Nanobody variants against acyl carrier protein

The target was acyl carrier protein from Pseudomonadota: MSLTYENLRDFLVEELALDGEEITADTLLFSSGLVDSFALVTLMTYIENEGGVTIAPTDVKLENFDSISRILAYLESAA

The starting nanobody, numbered sequentially along its chain, was: QVQLVESGGGMVQPGGSLRLSCAASGFTSQFYLMSWVRRAPGKGPEWVSTILWFVDDTSYAESVEGRFTISRDNAKNTLYLQMNSLKPEDTALYYCAKGEYRRKRLYFDYWGQGTQVTVSS

Co-folded model of the target and the binder:
């Protein structure tokens, strides 16, 4: 049930076709153009399922989801 | 269980307009994408348009851009396709579909029964 840097990175590589060697915790995902906006559906679904949380649609913004570090911080604050 | 029911098809003259509706129910996630896909007589499926349900991020096939508009009504859980400046080549069975996005490709898990649009002179 816990989300980590490692499983988020692995998910991005496997399901969203990112290059794992180019990803760090602070790599910008959506604003950089690395991941297109359709991937938000896939990412949010993964986070809800694996994190066991409900994400308010109004929280779906770059401040909260544009990097692995931001995602993990968001999940801690929403817990 | 997921249900998708299209309506609003019909016969129209070239240059005319139609608005399609897709009533959606049975979803367990609040994050999903919805698409319109059409099948013209004797042809395979052609993607038309996609919208992310929780934001207003839309995209269109080149053949319909500028003429078709996808939209949603969250309160009614209903997807729309406004089709303007219709051409005979738009004649097809139009489906709404709920999809997944993986590895830069769209995959559709659930389909409606379709609604027929016929554009003839």
């Amino acid at each position: 049930m816990s989300l980590t840097y490692e499983n988020l990175r692995d998910f991005l590589v496997e399901e969203l076709a990112l290059d794992g060697e180019e990803i760090t915790a602070d790599t910008l995902l959506f604003s950089s153009g690395l991941v297109d906006s359709f991937a938000l559906v896939t990412l949010m679904t993964y986070i809800e399922n694996e994190g066991g949380v409900t994400i308010a649609p109004t929280d779906v913004k770059l401040e909260n989801f544009d990097s692995i570090s931001r995602i993990l911080a968001y999940l801690e604050s929403a817990a | 269980q997921v249900q998708l029911v299209e309506s609003g098809g019909g016969m129209v003259q070239p240059g005319g307009s139609l608005r399609l509706s897709c009533a959606a129910s049975g979803f367990t996630s609040q994050f999903y994408l919805m698409s319109w896909v059409r099948r013209a007589p004797g042809k395979g499926p052609e993607w038309v348009s996609t919208i992310l349900w929780f934001v207003d991020d839309t995209s269109y096939a080149e053949s319909v851009e500028g003429r078709f508009t996808i939209s949603r009504d969250n309160a009614k859980n209903t997807l729309y396709l406004q089709m303007n400046s219709l051409k005979p080549e738009d004649t097809a069975l139009y489906y709404c579909a709920k999809g997944e996005y993986r590895r830069k490709r769209l995959y559709f898990d659930y389909w409606g029964q379709g609604t027929q649009v016929t554009v003839s002179s």

All structures and effects on binding described here came from computed models of the complex, and none was measured.

The first variant combined Q30I in CDR1 with Y101N in CDR3, and the pair was a setback for predicted binding. In the starting design, binder Gln30 hydrogen-bonded to target Glu48 and the backbone of target Ile55, and rested against Pro57. Binder Tyr101 lay against target Asp36, Phe38 and Ala39, with hydrogen bonds to Asp36 and, through its own backbone, Thr42. Isoleucine has no polar side chain and asparagine has no ring, so either loss could have mattered, but the variant could not be placed reliably on the target. The starting design remained the template, the best design so far and the basis for the next edits.

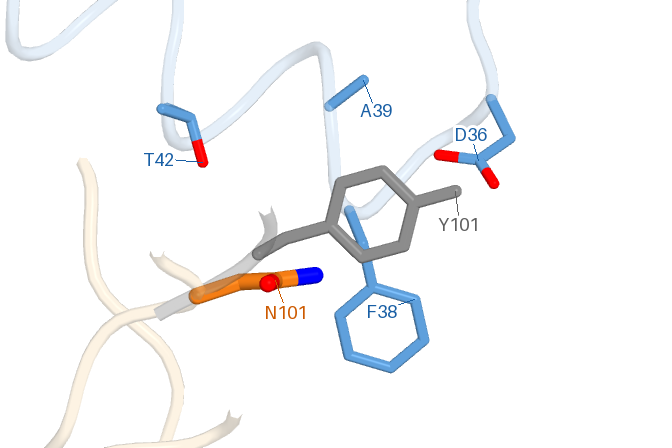
The Y101N edit, with the old side chain in gray, the new one in orange, and target Asp36, Phe38, Ala39 and Thr42 in blue. Here and below, any dashes link polar atoms that lie close in one sampled model; some don't hold up in repeat predictions, and the text doesn't count them.

For L52V and V55I, both in CDR2, the model suggested an affinity far higher than before. Binder Leu52 had touched target Phe38 and Leu40, whereas the shorter Val52 sat against Ser37 and Phe38. Binder Val55 had no stable contact, and its replacement only grazed target Ser37. Elsewhere, binder Ser29 took over the hydrogen bond to target Glu48 from Gln30, and binder Phe31 and Phe54 reached target Pro57. Gln30 also lost its bond to the target backbone, and Tyr101 its packing against target Asp36. A smaller residue at 52 may have let the loops settle differently, although the two edits were not separated here. Both entered the template.

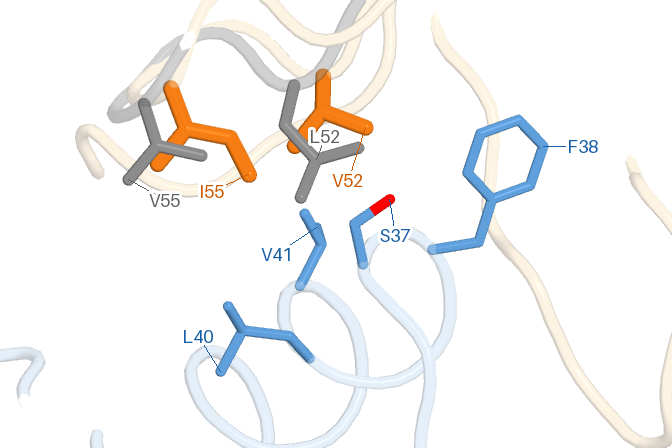
The L52V and V55I edits, with target Ser37, Phe38, Leu40 and Val41.

The predicted affinity of the variant with T58A and K104R, set against the template, came out about even. Binder position 58 in CDR2 had no lasting contact as either threonine or alanine. In CDR3, Lys104 lay against target Ala17, while Arg104 kept the positive charge but only brushed that residue. Neither edit was kept from this variant.

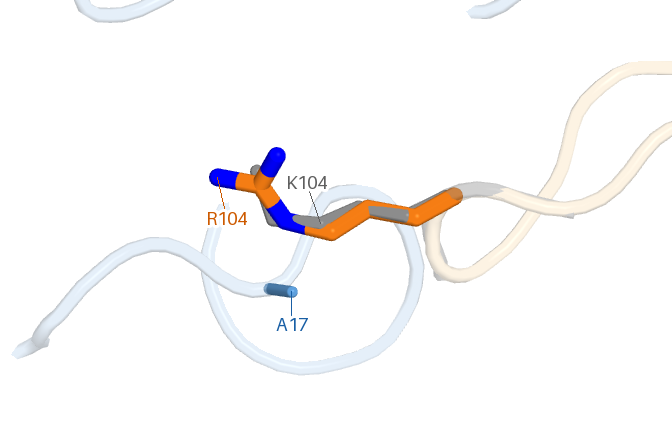
The K104R edit beside target Ala17.

Introduced into the template, V52I was a large setback for predicted binding. Binder Ile52 met the same target residues as valine, Ser37 and Phe38. Farther away, binder Phe31 lost target Pro57, while Tyr101 gained a hydrogen bond to target Asp36. Isoleucine is only one methylene larger than valine, so this single edit suggested a tight space in which extra bulk shifted the binder, a reading also consistent with the earlier result for leucine. Val52 stayed.

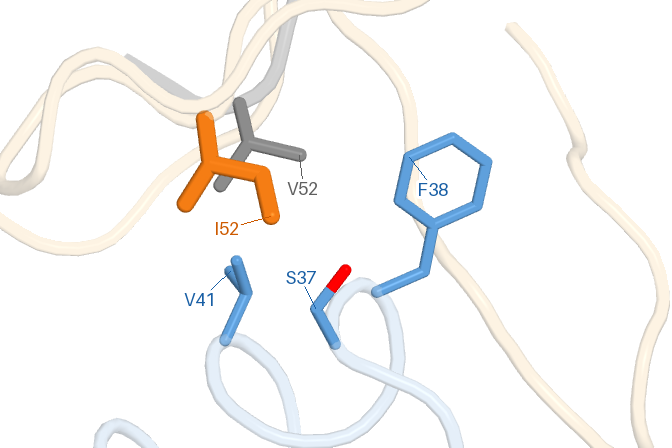
The V52I edit, with target Ser37, Phe38 and Val41.

The model suggested that G99A, in CDR3, left affinity for the target higher than before. Neither residue made a steady contact with the target, so the contacts did not explain the gain. Alanine allows fewer backbone conformations than glycine and may have steadied the loop. The edit was carried forward.

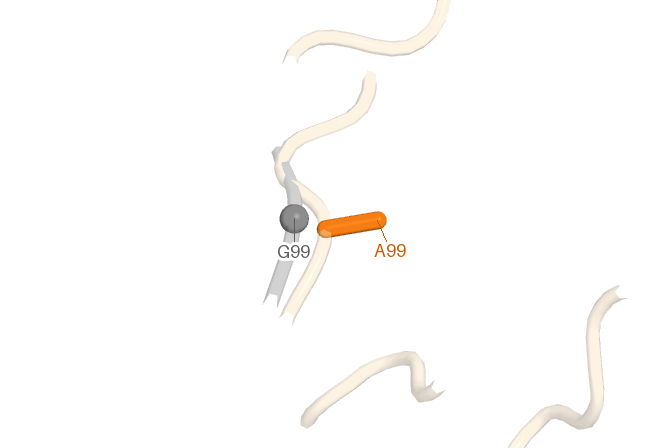
The G99A edit, with no target residue near enough to be drawn.

Set against the new template, the Y101F variant came out roughly level in computed affinity. Like tyrosine, binder Phe101 lay against target Phe38 and Ala39 and bonded through its backbone to Thr42. The edit removed only the hydroxyl, which therefore appeared dispensable as long as the ring and backbone stayed in place. The template kept Tyr101.

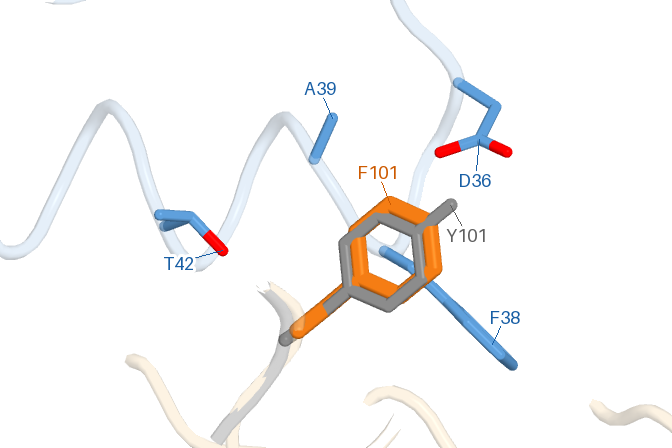
The Y101F edit, with target Asp36, Phe38, Ala39 and Thr42.

Made together in CDR1, S29K and L33I were a major setback for modelled binding. Binder Ser29 had hydrogen-bonded to target Glu48, but Lys29 only skimmed Glu48 and Asn49, so an opposite charge did not guarantee a salt bridge. Binder Ile33 retained leucine's contacts with target Phe38 and Val41, though it branches closer to the backbone. The lost bond, the altered shape or both could have been responsible, and neither edit was kept.

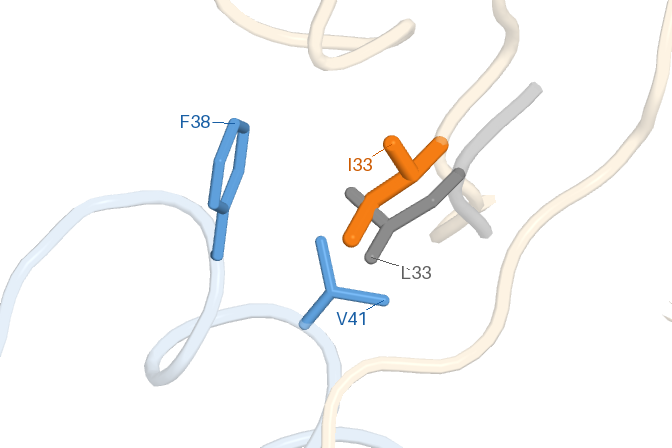
The L33I edit, with target Phe38 and Val41.

With D57Y in CDR2 and L106I in CDR3, the model put affinity far lower than before. Binder Asp57 had hydrogen-bonded to target Ser37, and the bulky Tyr57 instead pressed against Ser37 and Phe38. Binder position 106 touched target Phe38 with either side chain. Binder Val52 lost target Ser37, while Phe54 gained target Val41 and Tyr101 gained target Asp36. The added packing may have been a poor exchange for a well-placed polar bond, though L106I could also have contributed. The template was unchanged.

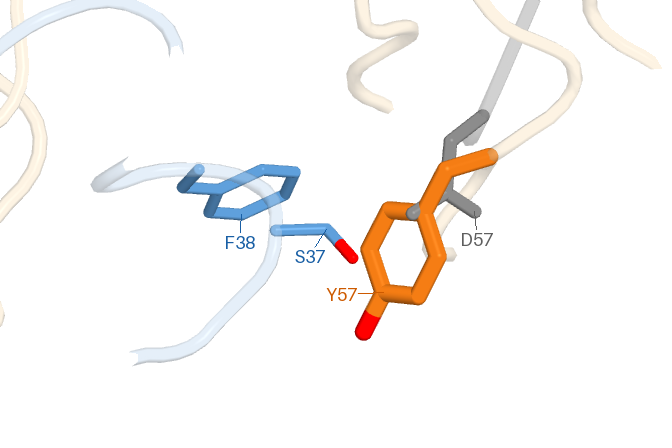
The D57Y edit, with target Ser37 and Phe38.

The variant carrying M34L in CDR1 and T58A in CDR2 came out ahead of the template in predicted affinity. Neither position held a steady target contact before or after, but binder Ser59 now lay against target Phe38, which pointed to an indirect adjustment of the loops. T58A had earlier been part of a neutral pair, yet with a different partner and template, so the gain could not be assigned to M34L alone. Both edits were carried forward.

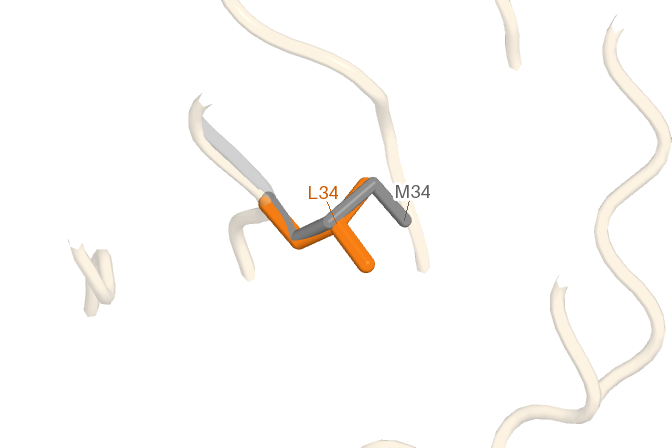
The M34L edit, with no target residue close enough to appear.

Introduced into this template, S29T and F54P were a setback for predicted binding. Binder Thr29 lost serine's hydrogen bond to target Glu48 and barely reached Thr45. In CDR2, Phe54 had covered target Leu40 and Val60, whereas Pro54 met Pro57 instead. Binder Gln30 regained its bonds to target Glu48 and the Ile55 backbone, and binder Phe31 gained target Val41, but both lost target Pro57. These gains apparently did not offset the loss of the aromatic ring, the serine bond or both. The edits were dropped.

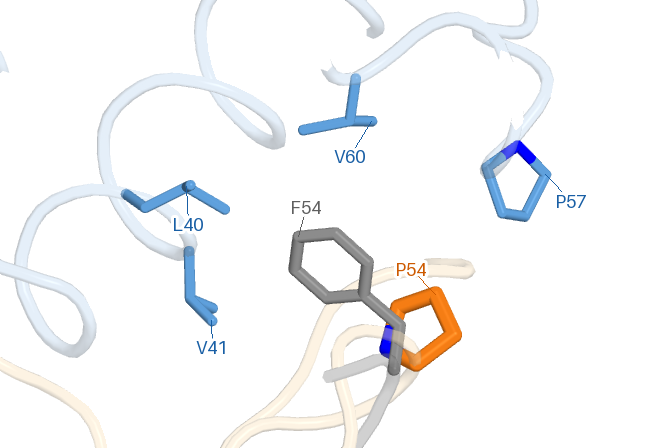
The F54P edit, with target Leu40, Val41, Pro57 and Val60.

The model suggested that F31Y, in CDR1, left affinity about where it was. Binder Tyr31 kept phenylalanine's contacts with target Met44, Glu48, Ile55, Pro57 and Val60, and added a hydrogen bond to the backbone of target Ile55. A hydroxyl must give up water to form such a bond, which may explain why there was no net benefit. Phe31 stayed in the template.

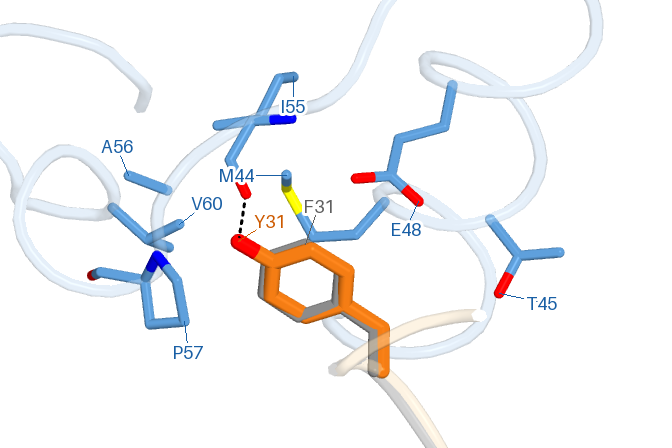
The F31Y edit, with target residues including Met44, Glu48, Ile55, Pro57 and Val60.

The computed affinity of the variant with L33Q and Y101V came out far behind that of the template. Binder Leu33 had rested on target Phe38 and Val41, and binder Tyr101 on Phe38 and Ala39. The variant had no dependable position on the target, so its new contacts could not be read. Plausibly, making one side chain polar and shrinking the other removed too much nonpolar cover from Phe38, but the share of each was unknown. Neither was retained.

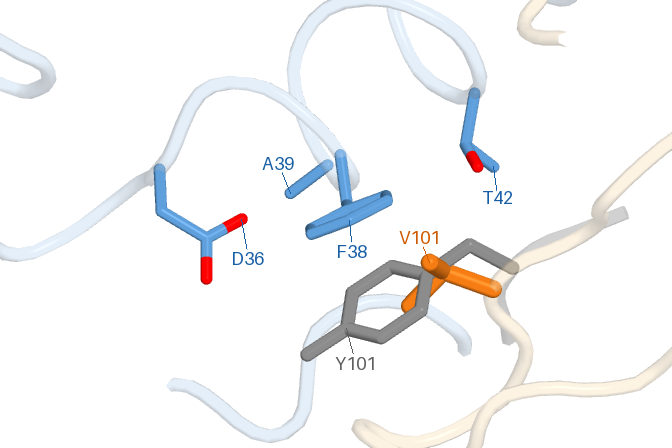
The Y101V edit, with target Asp36, Phe38, Ala39 and Thr42.

In combination, L33V in CDR1 and S59F in CDR2 were a severe setback for predicted binding. Binder Val33 still touched target Phe38 and Val41, binder Phe59 touched Phe38 as serine had, and binder Phe54 gained target Val41. The contacts alone thus did not account for the drop. Valine may have filled its space less well, or the new ring may have crowded Phe38. The template stood.

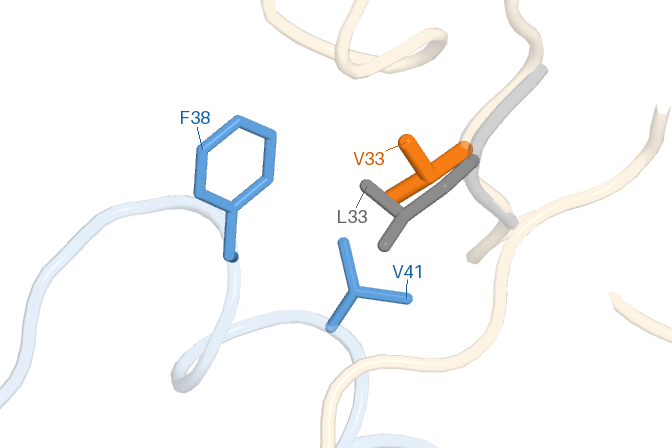
The L33V edit, with target Phe38 and Val41.

According to the model, F31I left affinity much lower than before. Binder Ile31 kept target Met44 and Ile55 and picked up Val41, but no longer reached Glu48, Pro57 or Val60. Binder Ser29 also lost its hydrogen bond to target Glu48. Hydrophobicity alone seemed insufficient here, probably because a flat ring spans a patch that a short branched chain cannot. The edit was discarded.

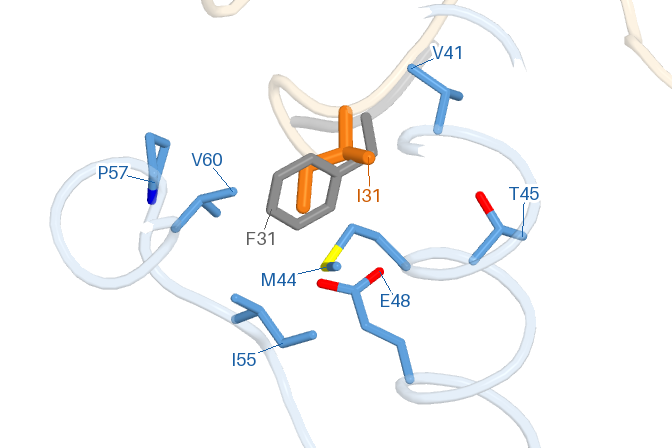
The F31I edit, with target residues including Val41, Met44, Glu48, Ile55, Pro57 and Val60.

The predicted affinity of the F31W variant, set against the template, came out behind. Binder Trp31 lay against target Met44, Ile55, Pro57 and Val60, and exchanged packing against Glu48 for a hydrogen bond. However, binder Phe54 lost target Val60 and binder Ser59 lost target Phe38. The larger ring seemed to cover the patch at the expense of other parts of the interface, and Phe31 was retained.

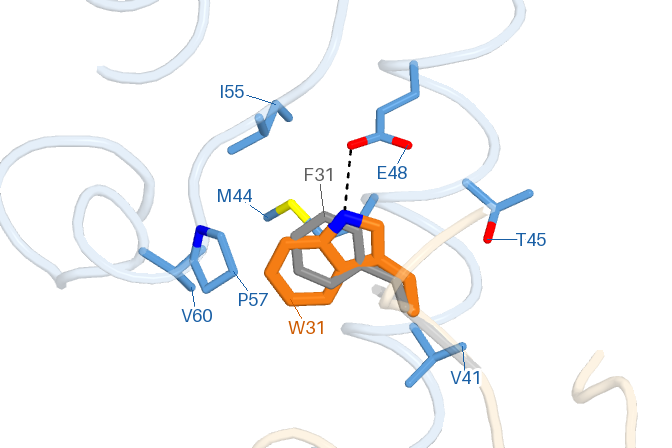
The F31W edit, with target residues including Met44, Glu48, Ile55, Pro57 and Val60.

Introduced together, Y32L in CDR1 and T50A in CDR2 weakened modelled binding. Binder position 32 only grazed target Val41 with either residue, and Ala50 touched target Phe38 as threonine had. Around them, binder Leu33 lost target Val41, binder Val52 gained it, and Phe54 gained target Pro57. The smaller side chains may have disturbed the packing of their neighbours, but neither edit was tested alone. Both were left out.

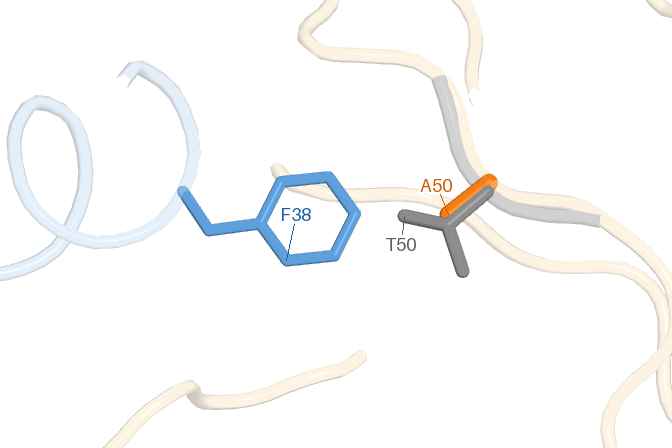
The T50A edit beside target Phe38.

The model suggested that Q30M, in CDR1, left affinity essentially unchanged. In this template binder Gln30 simply rested against target Pro57, and Met30 did the same. Since the amide was no longer hydrogen-bonding to the target, a nonpolar chain of similar length could apparently stand in for it. The template kept Gln30.

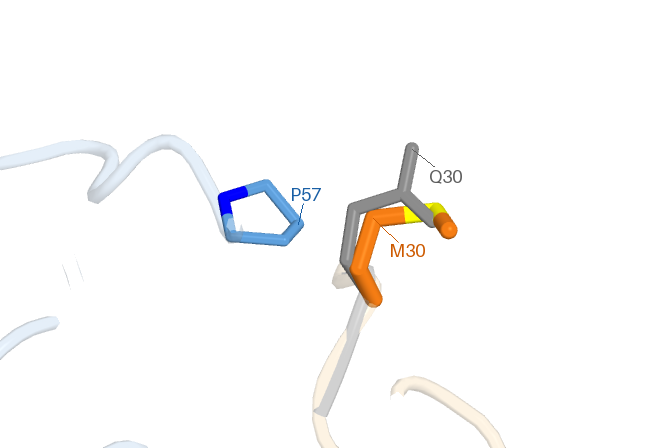
The Q30M edit beside target Pro57.

The best design overall carried M34L, L52V, V55I, T58A and G99A. Its predicted binding was far better than that of the starting nanobody, and its interface was modelled with confidence.

Its sequence was: QVQLVESGGGMVQPGGSLRLSCAASGFTSQFYLLSWVRRAPGKGPEWVSTIVWFIDDASYAESVEGRFTISRDNAKNTLYLQMNSLKPEDTALYYCAKAEYRRKRLYFDYWGQGTQVTVSS

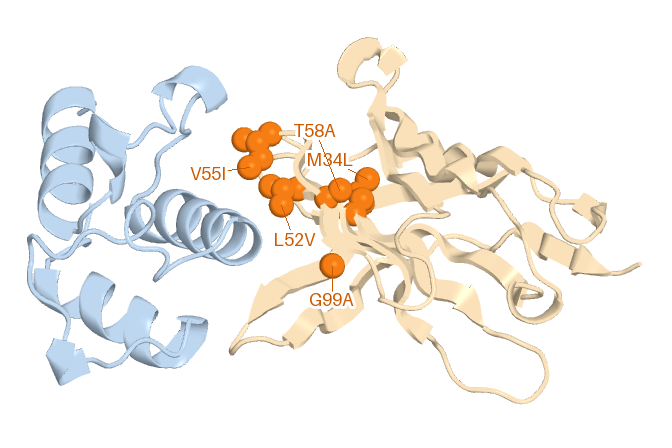
The whole final complex, with the target in pale blue, the binder in pale orange and the side chains that differ from the start as orange spheres.

Taken together, the predictions favored a binder that closely surrounded target Phe38, using Leu33, Thr50, Val52, Ser59, Tyr101 and Leu106. Size mattered at binder position 52, where valine did far better than isoleucine, while position 101 accepted either tyrosine or phenylalanine. Every variant that replaced Leu33 or removed the ring at 101 fared worse, although each carried a second edit.

On the target patch formed by Met44, Ile55, Pro57 and Val60, the predictions favored a single aromatic ring at binder position 31, with tryptophan worse and isoleucine much worse. Beside it, binder Phe54 covered target Leu40 and Val60, and position 30 accepted glutamine or methionine. The favored design also kept short polar side chains for hydrogen bonds, binder Ser29 to target Glu48 and binder Asp57 to target Ser37, though these, like Phe54, were altered only in pairs. Binder Arg103 bonded to the backbone of target Glu14 and Glu15 and was never varied.

Away from direct contact, the predictions favored alanine over glycine at binder position 99, and Leu34 together with Ala58. They argued against adding bulk near target Ser37 and Phe38, against removing the aromatic rings that covered nonpolar surface, and against assuming that an extra contact or hydrogen bond would improve a design.